Target, the ribonuclease P protein component from Gammaproteobacteria: MTNNDYKYPKTARLLSSKQFKNVFDFSDKKIHQPHLMTFIKKNELKNARLGLAITKKKVPTAVARNNLKRLIREDFRICNKNLGNVDIVFIVKKPIKEISDNELKKQIKVIFNKIMSYKV

Starting nanobody (VHH), numbered sequentially along the chain: EVQLVESGGGLVQPGGSLRLSCAASGFMLDQLTMAWFRQAPGKEREFVAESNGFGTTKYGASVVGRFTMSRDDSKNTVYLQMNSLRAEDTAVYYCAATFEFFSDREYIYWGQGTLVTVSS

Backbone model:
Amino acid sequence: MTNNDYKYPKTARLLSSKQFKNVFDFSDKKIHQPHLMTFIKKNELKNARLGLAITKKKVPTAVARNNLKRLIREDFRICNKNLGNVDIVFIVKKPIKEISDNELKKQIKVIFNKIMSYKV
Amino acid sequence: EVQLVESGGGLVQPGGSLRLSCAASGFMLDQLTMAWFRQAPGKEREFVAESNGFGTTKYGASVVGRFTMSRDDSKNTVYLQMNSLRAEDTAVYYCAATFEFFSDREYIYWGQGTLVTVSS
Repeated sequence: MTNNDYKYPKTARLLSSKQFKNVFDFSDKKIHQPHLMTFIKKNELKNARLGLAITKKKVPTAVARNNLKRLIREDFRICNKNLGNVDIVFIVKKPIKEISDNELKKQIKVIFNKIMSYKV
Repeated sequence: EVQLVESGGGLVQPGGSLRLSCAASGFMLDQLTMAWFRQAPGKEREFVAESNGFGTTKYGASVVGRFTMSRDDSKNTVYLQMNSLRAEDTAVYYCAATFEFFSDREYIYWGQGTLVTVSS
């Protein structure tokens, strides 16, 4: 087990290729921002789950990939109680090297706000 | 849903060349690790080639130096250029895919295959 399991438990993660495949193949909704997008699928659990599809092609450095993961996880944690029973996968559509952390945070927040608004 | 459709198989003489194509749909090719496999009658499926999201390729020992895999992300298509063909290359060739952001090599999408016959 990793040292992050307590903060981001396995029950809140998409961990396998098959879990990601299920969301990509059968998503109920897609939400776009300029550099990020999400696939959203209702699940049969009692909680939301988050998957992060961040490729080396779009985000070449490990530091940048880990920073983006951290930003997304922060908003997921904050929004958790209002997300409902959905699997959420984030994808990087365009390279992010030329945009600020503030712009990334903005796009992430818009996505989560849209997820929460469709739940109600 | 991701779908993979192979084409370009056929009959070719020993020493000849053939180019296979695999058209991907339903997902962005740049998010996928793509591969070619082959299966001759009565034999186990054999790895042929793999291209990750960076365009870097790996080859099976039996085909290295003779086969070249390439990808055209703008056409959502991968290719296998097969040169110096031998009778032992006779097989059904399958295109396969998995997610680039996983390190496991569980290929989760498969095409229907295209037959290559190398015969005098």

All structures and effects on binding described here came from computational prediction, and none was measured in a laboratory.

The first candidate carried F54V in the nanobody's CDR2, and the calculation rated it about level with the starting design. Valine lay against the target's Lys56 and Lys57 just as phenylalanine had, suggesting that this contact did not require a ring. Elsewhere, binder Gln31 lost its hydrogen bond to the backbone of target Val92. The starting design remained the current lead.

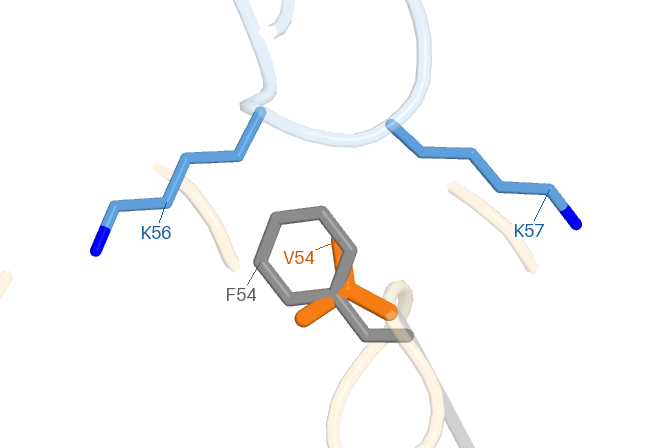
F54V beside target Lys56 and Lys57, with the old side chain in gray, the new one in orange and target residues in blue. Dashes in these pictures mark polar contacts in a single prediction; the text follows the consensus of the predictions, so the two can differ.

F101E, in CDR3, was strongly disfavored by the calculation. Phe101 had rested against the target's Phe20, Phe24, Ala53 and Thr55, whereas the glutamate version could not be placed reliably on the target. Burying a charge in this largely nonpolar patch was probably costly.

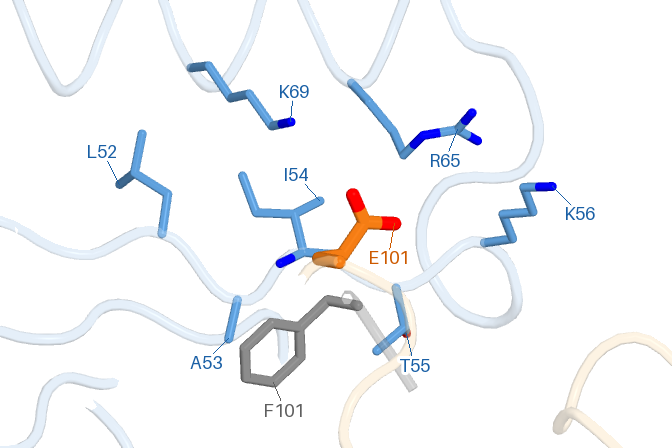
F101E near target Ala53, Thr55, Lys56, Arg65 and Lys69.

The CDR1 change Q31L was favored and became the current lead. Glutamine had touched target Ile91 and hydrogen-bonded to the backbone of Val92; leucine kept only the Ile91 contact. Binder Phe27 also lost contact with target Phe39 and Ile91, and binder Phe101 with target Thr55. These losses did not explain the gain, although a nonpolar side chain may simply have suited the surface around Ile91 better.

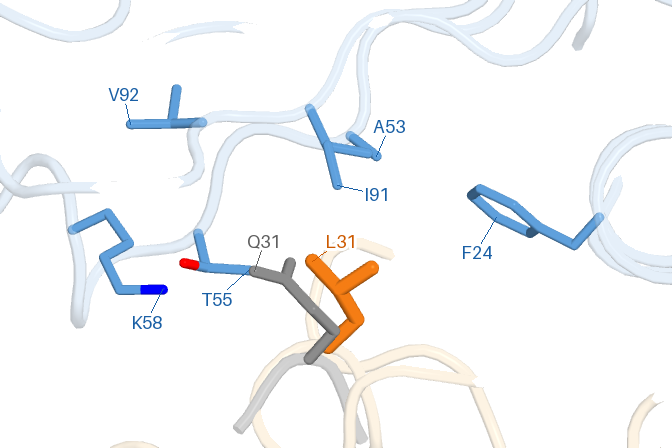
Q31L among target Phe24, Thr55, Ile91 and Val92.

With Leu31 in place, F99I in CDR3 was heavily disfavored. The Phe99 ring had lain along a target helix, touching Ser17, Phe20, Lys21 and Phe24, and isoleucine gave no dependable model of the complex. Hydrophobicity alone seemed insufficient, perhaps because a shorter, branched side chain could not cover the same stretch.

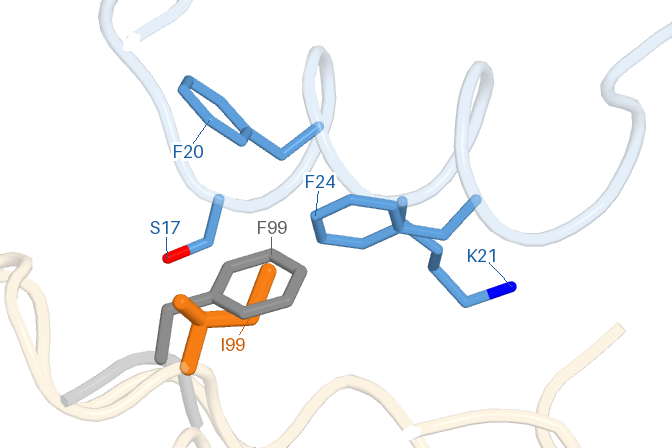
F99I against target Ser17, Phe20, Lys21 and Phe24.

F99V, at the same position, was also strongly disfavored by the calculation. Without the ring that had reached from target Ser17 to Phe24, the nanobody's placement was again uncertain. Valine branches close to the backbone like isoleucine and is smaller still, so it plausibly had the same shortcoming.

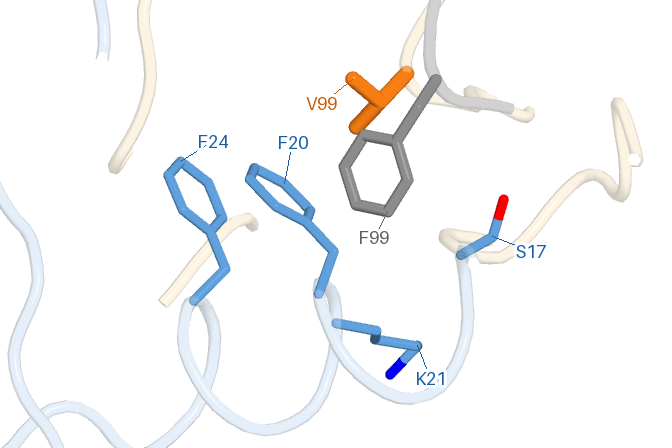
F99V with target Ser17, Phe20, Lys21 and Phe24.

The next candidate, F101L, was disfavored. Leucine preserved the contacts with target Phe20 and Ala53 that Phe101 made in the current lead, but its surroundings shifted. Binder Leu31 picked up target Ala53 and Thr55, binder Phe27 regained target Ile91, and binder Glu100 lost target Thr55. Leucine appeared to supply suitable chemistry while filling the site less well than the flat ring.

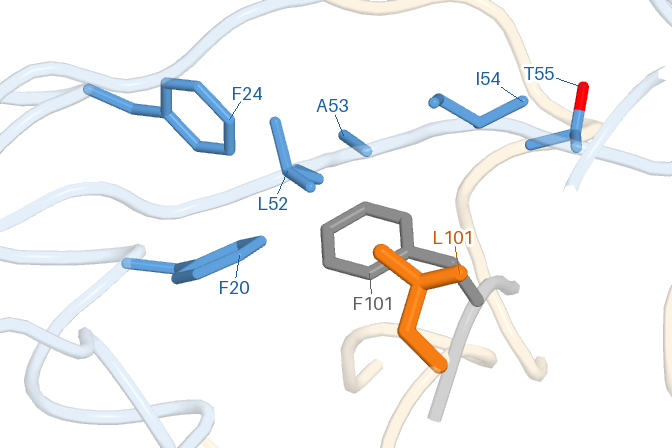
F101L near target Phe20, Phe24, Ala53 and Thr55.

E106W put a large aromatic residue into CDR3, and the calculation disfavored it. Glu106 had formed a salt bridge with target Lys18 in the starting design, though in the current lead it only grazed Ser17. Tryptophan found no lasting partner, and binder Met28 lost its contact with target Ile91. Giving up a negative charge near a lysine-rich surface may have contributed.

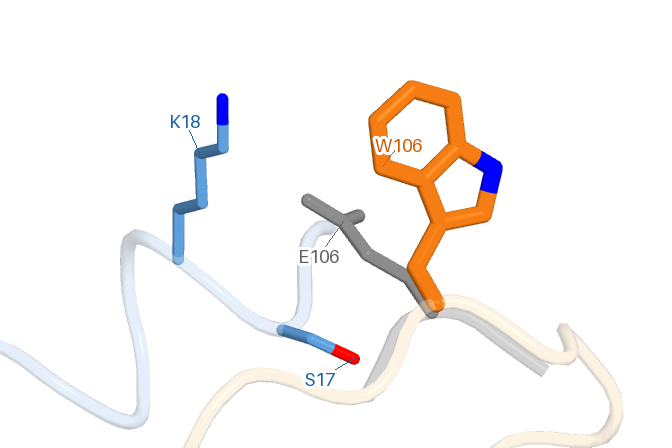
E106W next to target Ser17 and Lys18.

F101Y added a hydroxyl to the binder's Phe101 ring and was strongly disfavored. Where phenylalanine had sat against target Phe20 and Ala53, tyrosine yielded no trustworthy arrangement of the complex. Together with the glutamate and leucine results, this suggested a snug, nonpolar site with little tolerance for a polar tip.

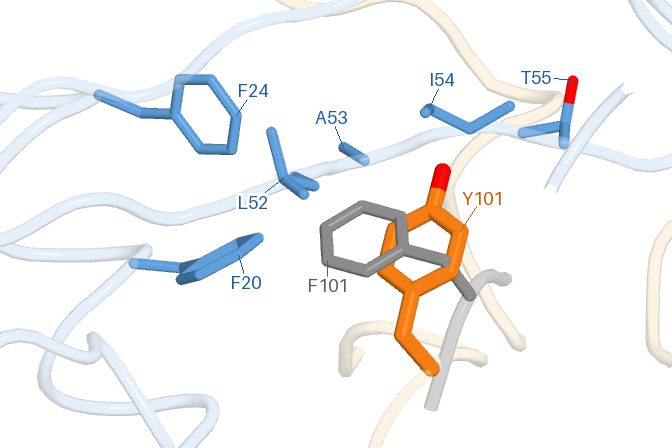
F101Y with target Phe20, Phe24, Ala53 and Thr55.

For I108P, farther along CDR3, the result was a candidate disfavored by the calculation. Proline touched target Ser17 and Lys21 as isoleucine had, while binder Met28 came away from target Ile91. The local contacts offered no explanation, but proline restricts the backbone and lacks an amide hydrogen, either of which could have disturbed the loop.

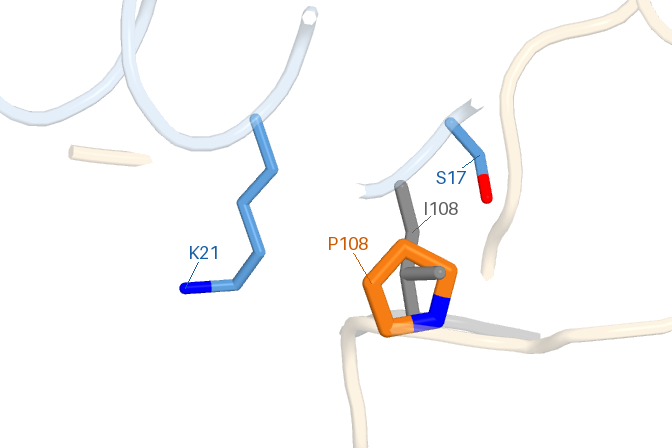
I108P beside target Ser17 and Lys21.

L31Y/F54R/F99M altered all three CDRs and was heavily disfavored. In the current lead, Leu31 met target Ile91, Phe54 met target Lys56, and Phe99 covered the target helix from Ser17 to Phe24. No reliable complex emerged after the changes. Loss of the ring at position 99 was a reasonable suspect, but its effect could not be separated from the others.

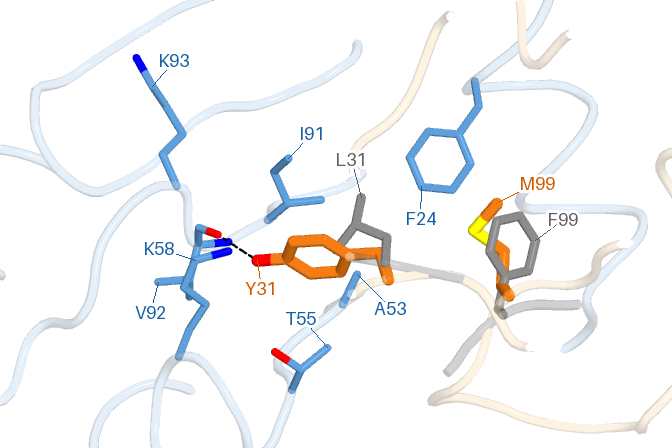
L31Y and F99M from the combined candidate, with target Phe24, Thr55, Ile91 and Val92.

I108Y was disfavored relative to the current lead. Tyrosine kept isoleucine's contacts with target Ser17 and Lys21, reached Lys18 and formed a hydrogen bond to Ser17. However, binder Phe99 lost contact with target Phe20. The bulkier residue may have made its new interactions at the expense of more valuable packing next door.

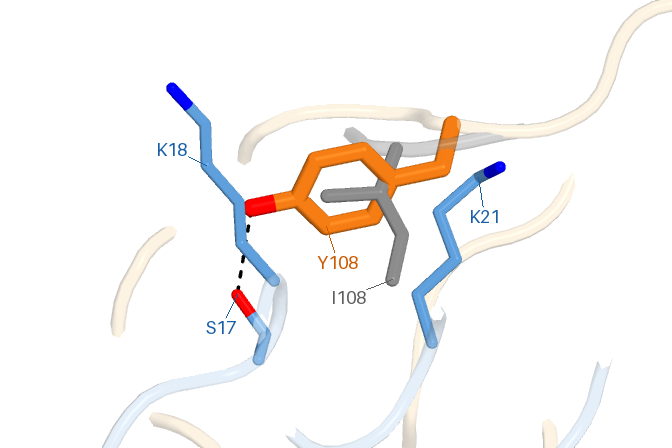
I108Y against target Ser17, Lys18 and Lys21.

F99Y was neither favored nor disfavored to any clear degree, so the current lead kept Phe99. Tyrosine retained the contacts with target Ser17, Phe20, Lys21 and Phe24 and added a hydrogen bond to the Lys21 backbone, while binder Tyr109 lost its packing against target Asp25. Position 99 apparently had room for a hydroxyl, unlike position 101, possibly because a polar partner was within reach.

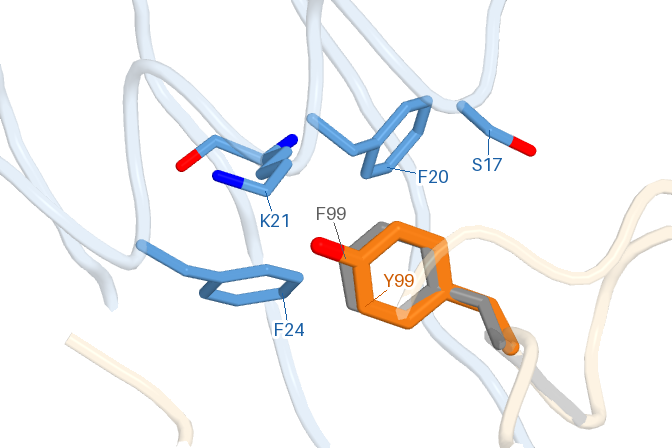
F99Y alongside target Ser17, Phe20, Lys21 and Phe24.

The combination L31D/G53R/F99W was strongly disfavored by the calculation. Beforehand, Leu31 had touched target Ile91, Gly53 had just brushed target Lys57, and Phe99 had lain along the target helix. Afterward, the binder's position was too uncertain to assign contacts. A charge beside Ile91, an arginine near a target lysine or an oversized ring could each have been responsible.

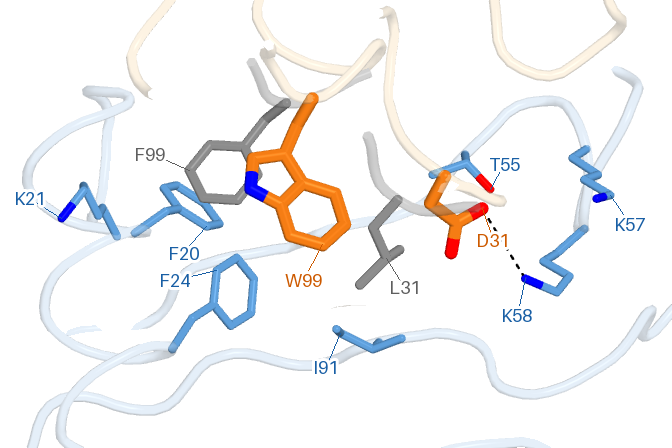
F99W and L31D from the combined candidate, with target Phe20, Phe24, Lys58 and Ile91.

M28I, in CDR1, was strongly favored and joined Q31L in the current lead. Methionine had contacted target Ile91, whereas isoleucine settled against Phe24 and Phe39. Binder Phe27 moved from target Phe24 to Met37 and Phe39, and binder Leu31 gained target Phe24. The compact, branched side chain seemed to let CDR1 as a whole sit better on the hydrophobic surface where the target's helix and strands met.

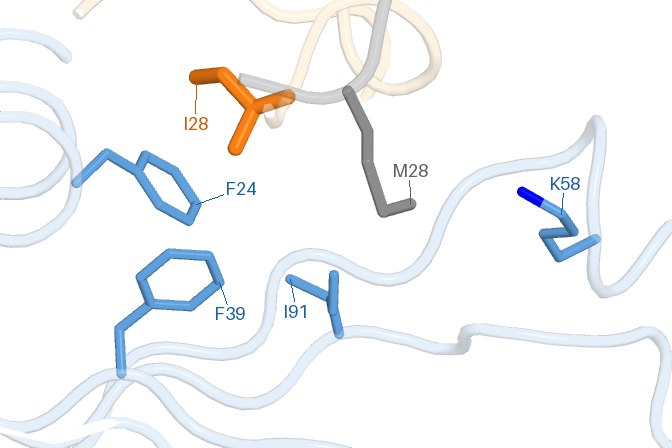
M28I among target Phe24, Phe39, Lys58 and Ile91.

On that background came F102L in CDR3, which the calculation favored, and it too was carried forward. Phenylalanine had spread over target Leu15, Ser16, Ser17 and Phe20, while leucine touched only Ser17 and Phe20. Binder Asp104 gained hydrogen bonds to both the side chain and the backbone of target Ser17. The smaller residue may have allowed the loop to approach in a better geometry for those bonds.

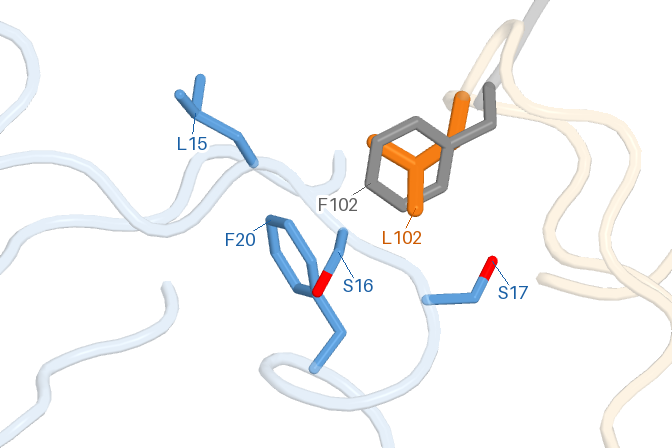
F102L near target Leu15, Ser16, Ser17 and Phe20.

The candidate with F99Q was heavily disfavored. Glutamine touched target Ser17 and hydrogen-bonded to its side chain and backbone, but gave up the ring's contacts with Phe20, Lys21 and Phe24. CDR1 shifted as well: Phe27 left target Met37 and Phe39 for Phe24, which binder Ile28 no longer reached. The new polar bonds apparently could not replace an aromatic ring across the helix.

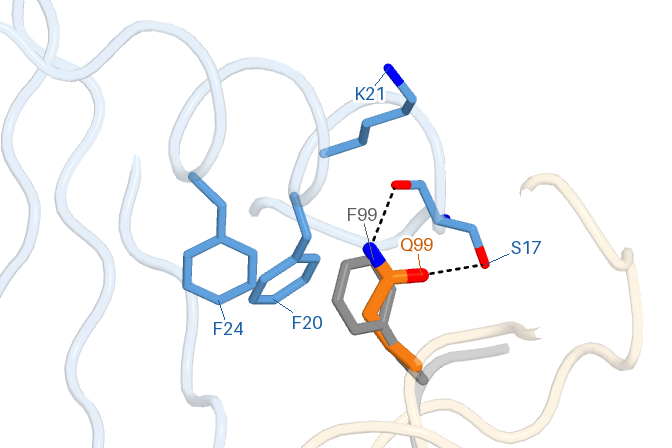
F99Q with target Ser17, Phe20, Lys21 and Phe24.

D30E lengthened an acidic CDR1 side chain by one carbon and was disfavored by the calculation. Glutamate formed a salt bridge with target Lys58 as aspartate had, but binder Phe27 lost target Met37. Maintaining the charge pair with a longer side chain may have nudged the loop out of its preferred position.

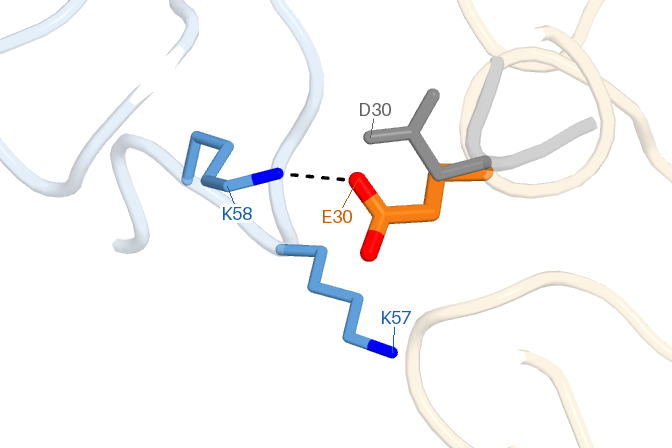
D30E beside target Lys57 and Lys58.

T33V/N52D/I108V was favored, and all three changes entered the current lead. Neither position 33 in CDR1 nor position 52 in CDR2 made persistent contact with the target before or after. Val108 kept isoleucine's contacts with target Ser17 and Lys21 and added Lys18. That was the visible difference at the interface, but the other changes could have acted through loop shape or overall charge, so none could be credited alone.

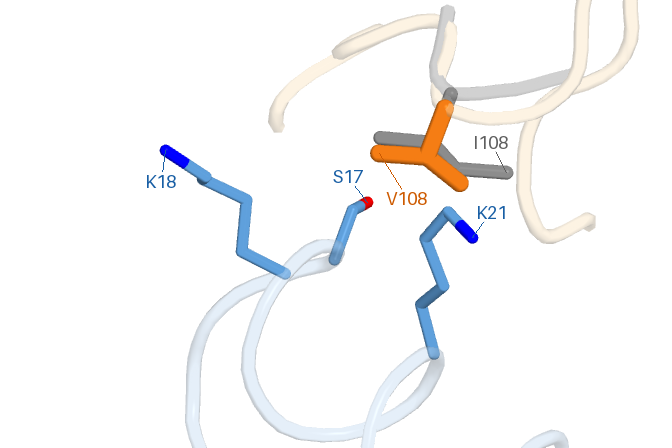
I108V from the combined candidate, with target Ser17, Lys18 and Lys21.

Made on its own, L31Y was disfavored. Leucine had contacted target Phe24 and Ile91; tyrosine kept Ile91, exchanged Phe24 for Thr55 and hydrogen-bonded to the Val92 backbone. Other contacts appeared, including a hydrogen bond from binder Thr98 to target Ser17, but binder Phe27 lost target Met37 and binder Ile28 lost target Phe39. As with the original glutamine, the bond to Val92 seemed to be worth less than leucine's fit.

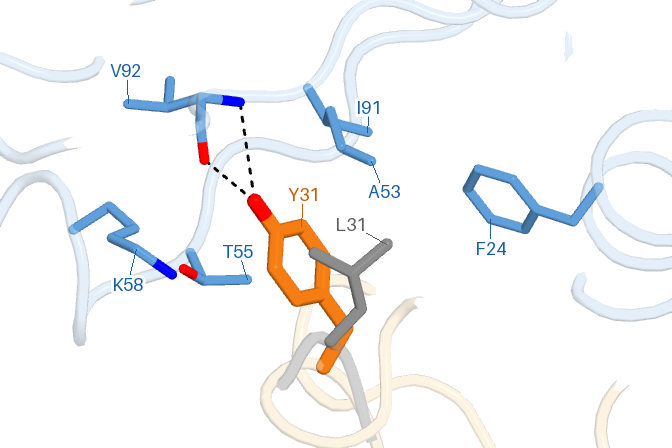
L31Y among target Phe24, Thr55, Ile91 and Val92.

The best design overall carried M28I/Q31L/T33V/N52D/F102L/I108V. The calculation strongly favored it over the starting nanobody, and its interface was predicted with confidence.

Final sequence: EVQLVESGGGLVQPGGSLRLSCAASGFILDLLVMAWFRQAPGKEREFVAESDGFGTTKYGASVVGRFTMSRDDSKNTVYLQMNSLRAEDTAVYYCAATFEFLSDREYVYWGQGTLVTVSS

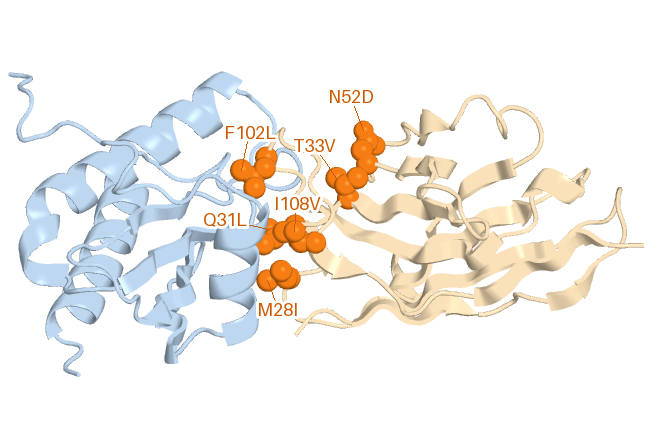
The whole final complex, with the target in pale blue, the binder in pale orange and side chains that differ from the start as orange spheres.

Taken together, the predictions favored a binder with two aromatic anchors in CDR3. Position 99 needed phenylalanine or tyrosine to span the target helix at Ser17, Phe20, Lys21 and Phe24. Position 101 did best with phenylalanine against target Phe20, Ala53 and Thr55. Around these anchors, moderately sized aliphatic residues were preferred. Ile28 and Leu31, together with Phe27, covered the target's Phe24, Met37, Phe39 and Ile91, while Leu102 sat against target Ser16, Ser17 and Phe20. Position 108 suited isoleucine or valine, the latter tested only in combination, and position 54 accepted either phenylalanine or valine.

Polar contacts bordered this hydrophobic center in the favored model. Binder Asp30 paired with target Lys58 and was preferred to glutamate. Binder Asp104, Tyr109 and Glu100 hydrogen-bonded to target Ser17, Asp25 and the Lys56 backbone, respectively, although those binder positions were never varied.

The predictions argued against branched aliphatic residues or glutamine at position 99, a charge or hydroxyl at 101, tyrosine at 31 or 108, proline at 108 and tryptophan at 106. Candidates that gained hydrogen bonds while disturbing the packing around target Phe20, Phe24 or Phe39 were disfavored, so that nonpolar fit appeared to be the first thing to preserve.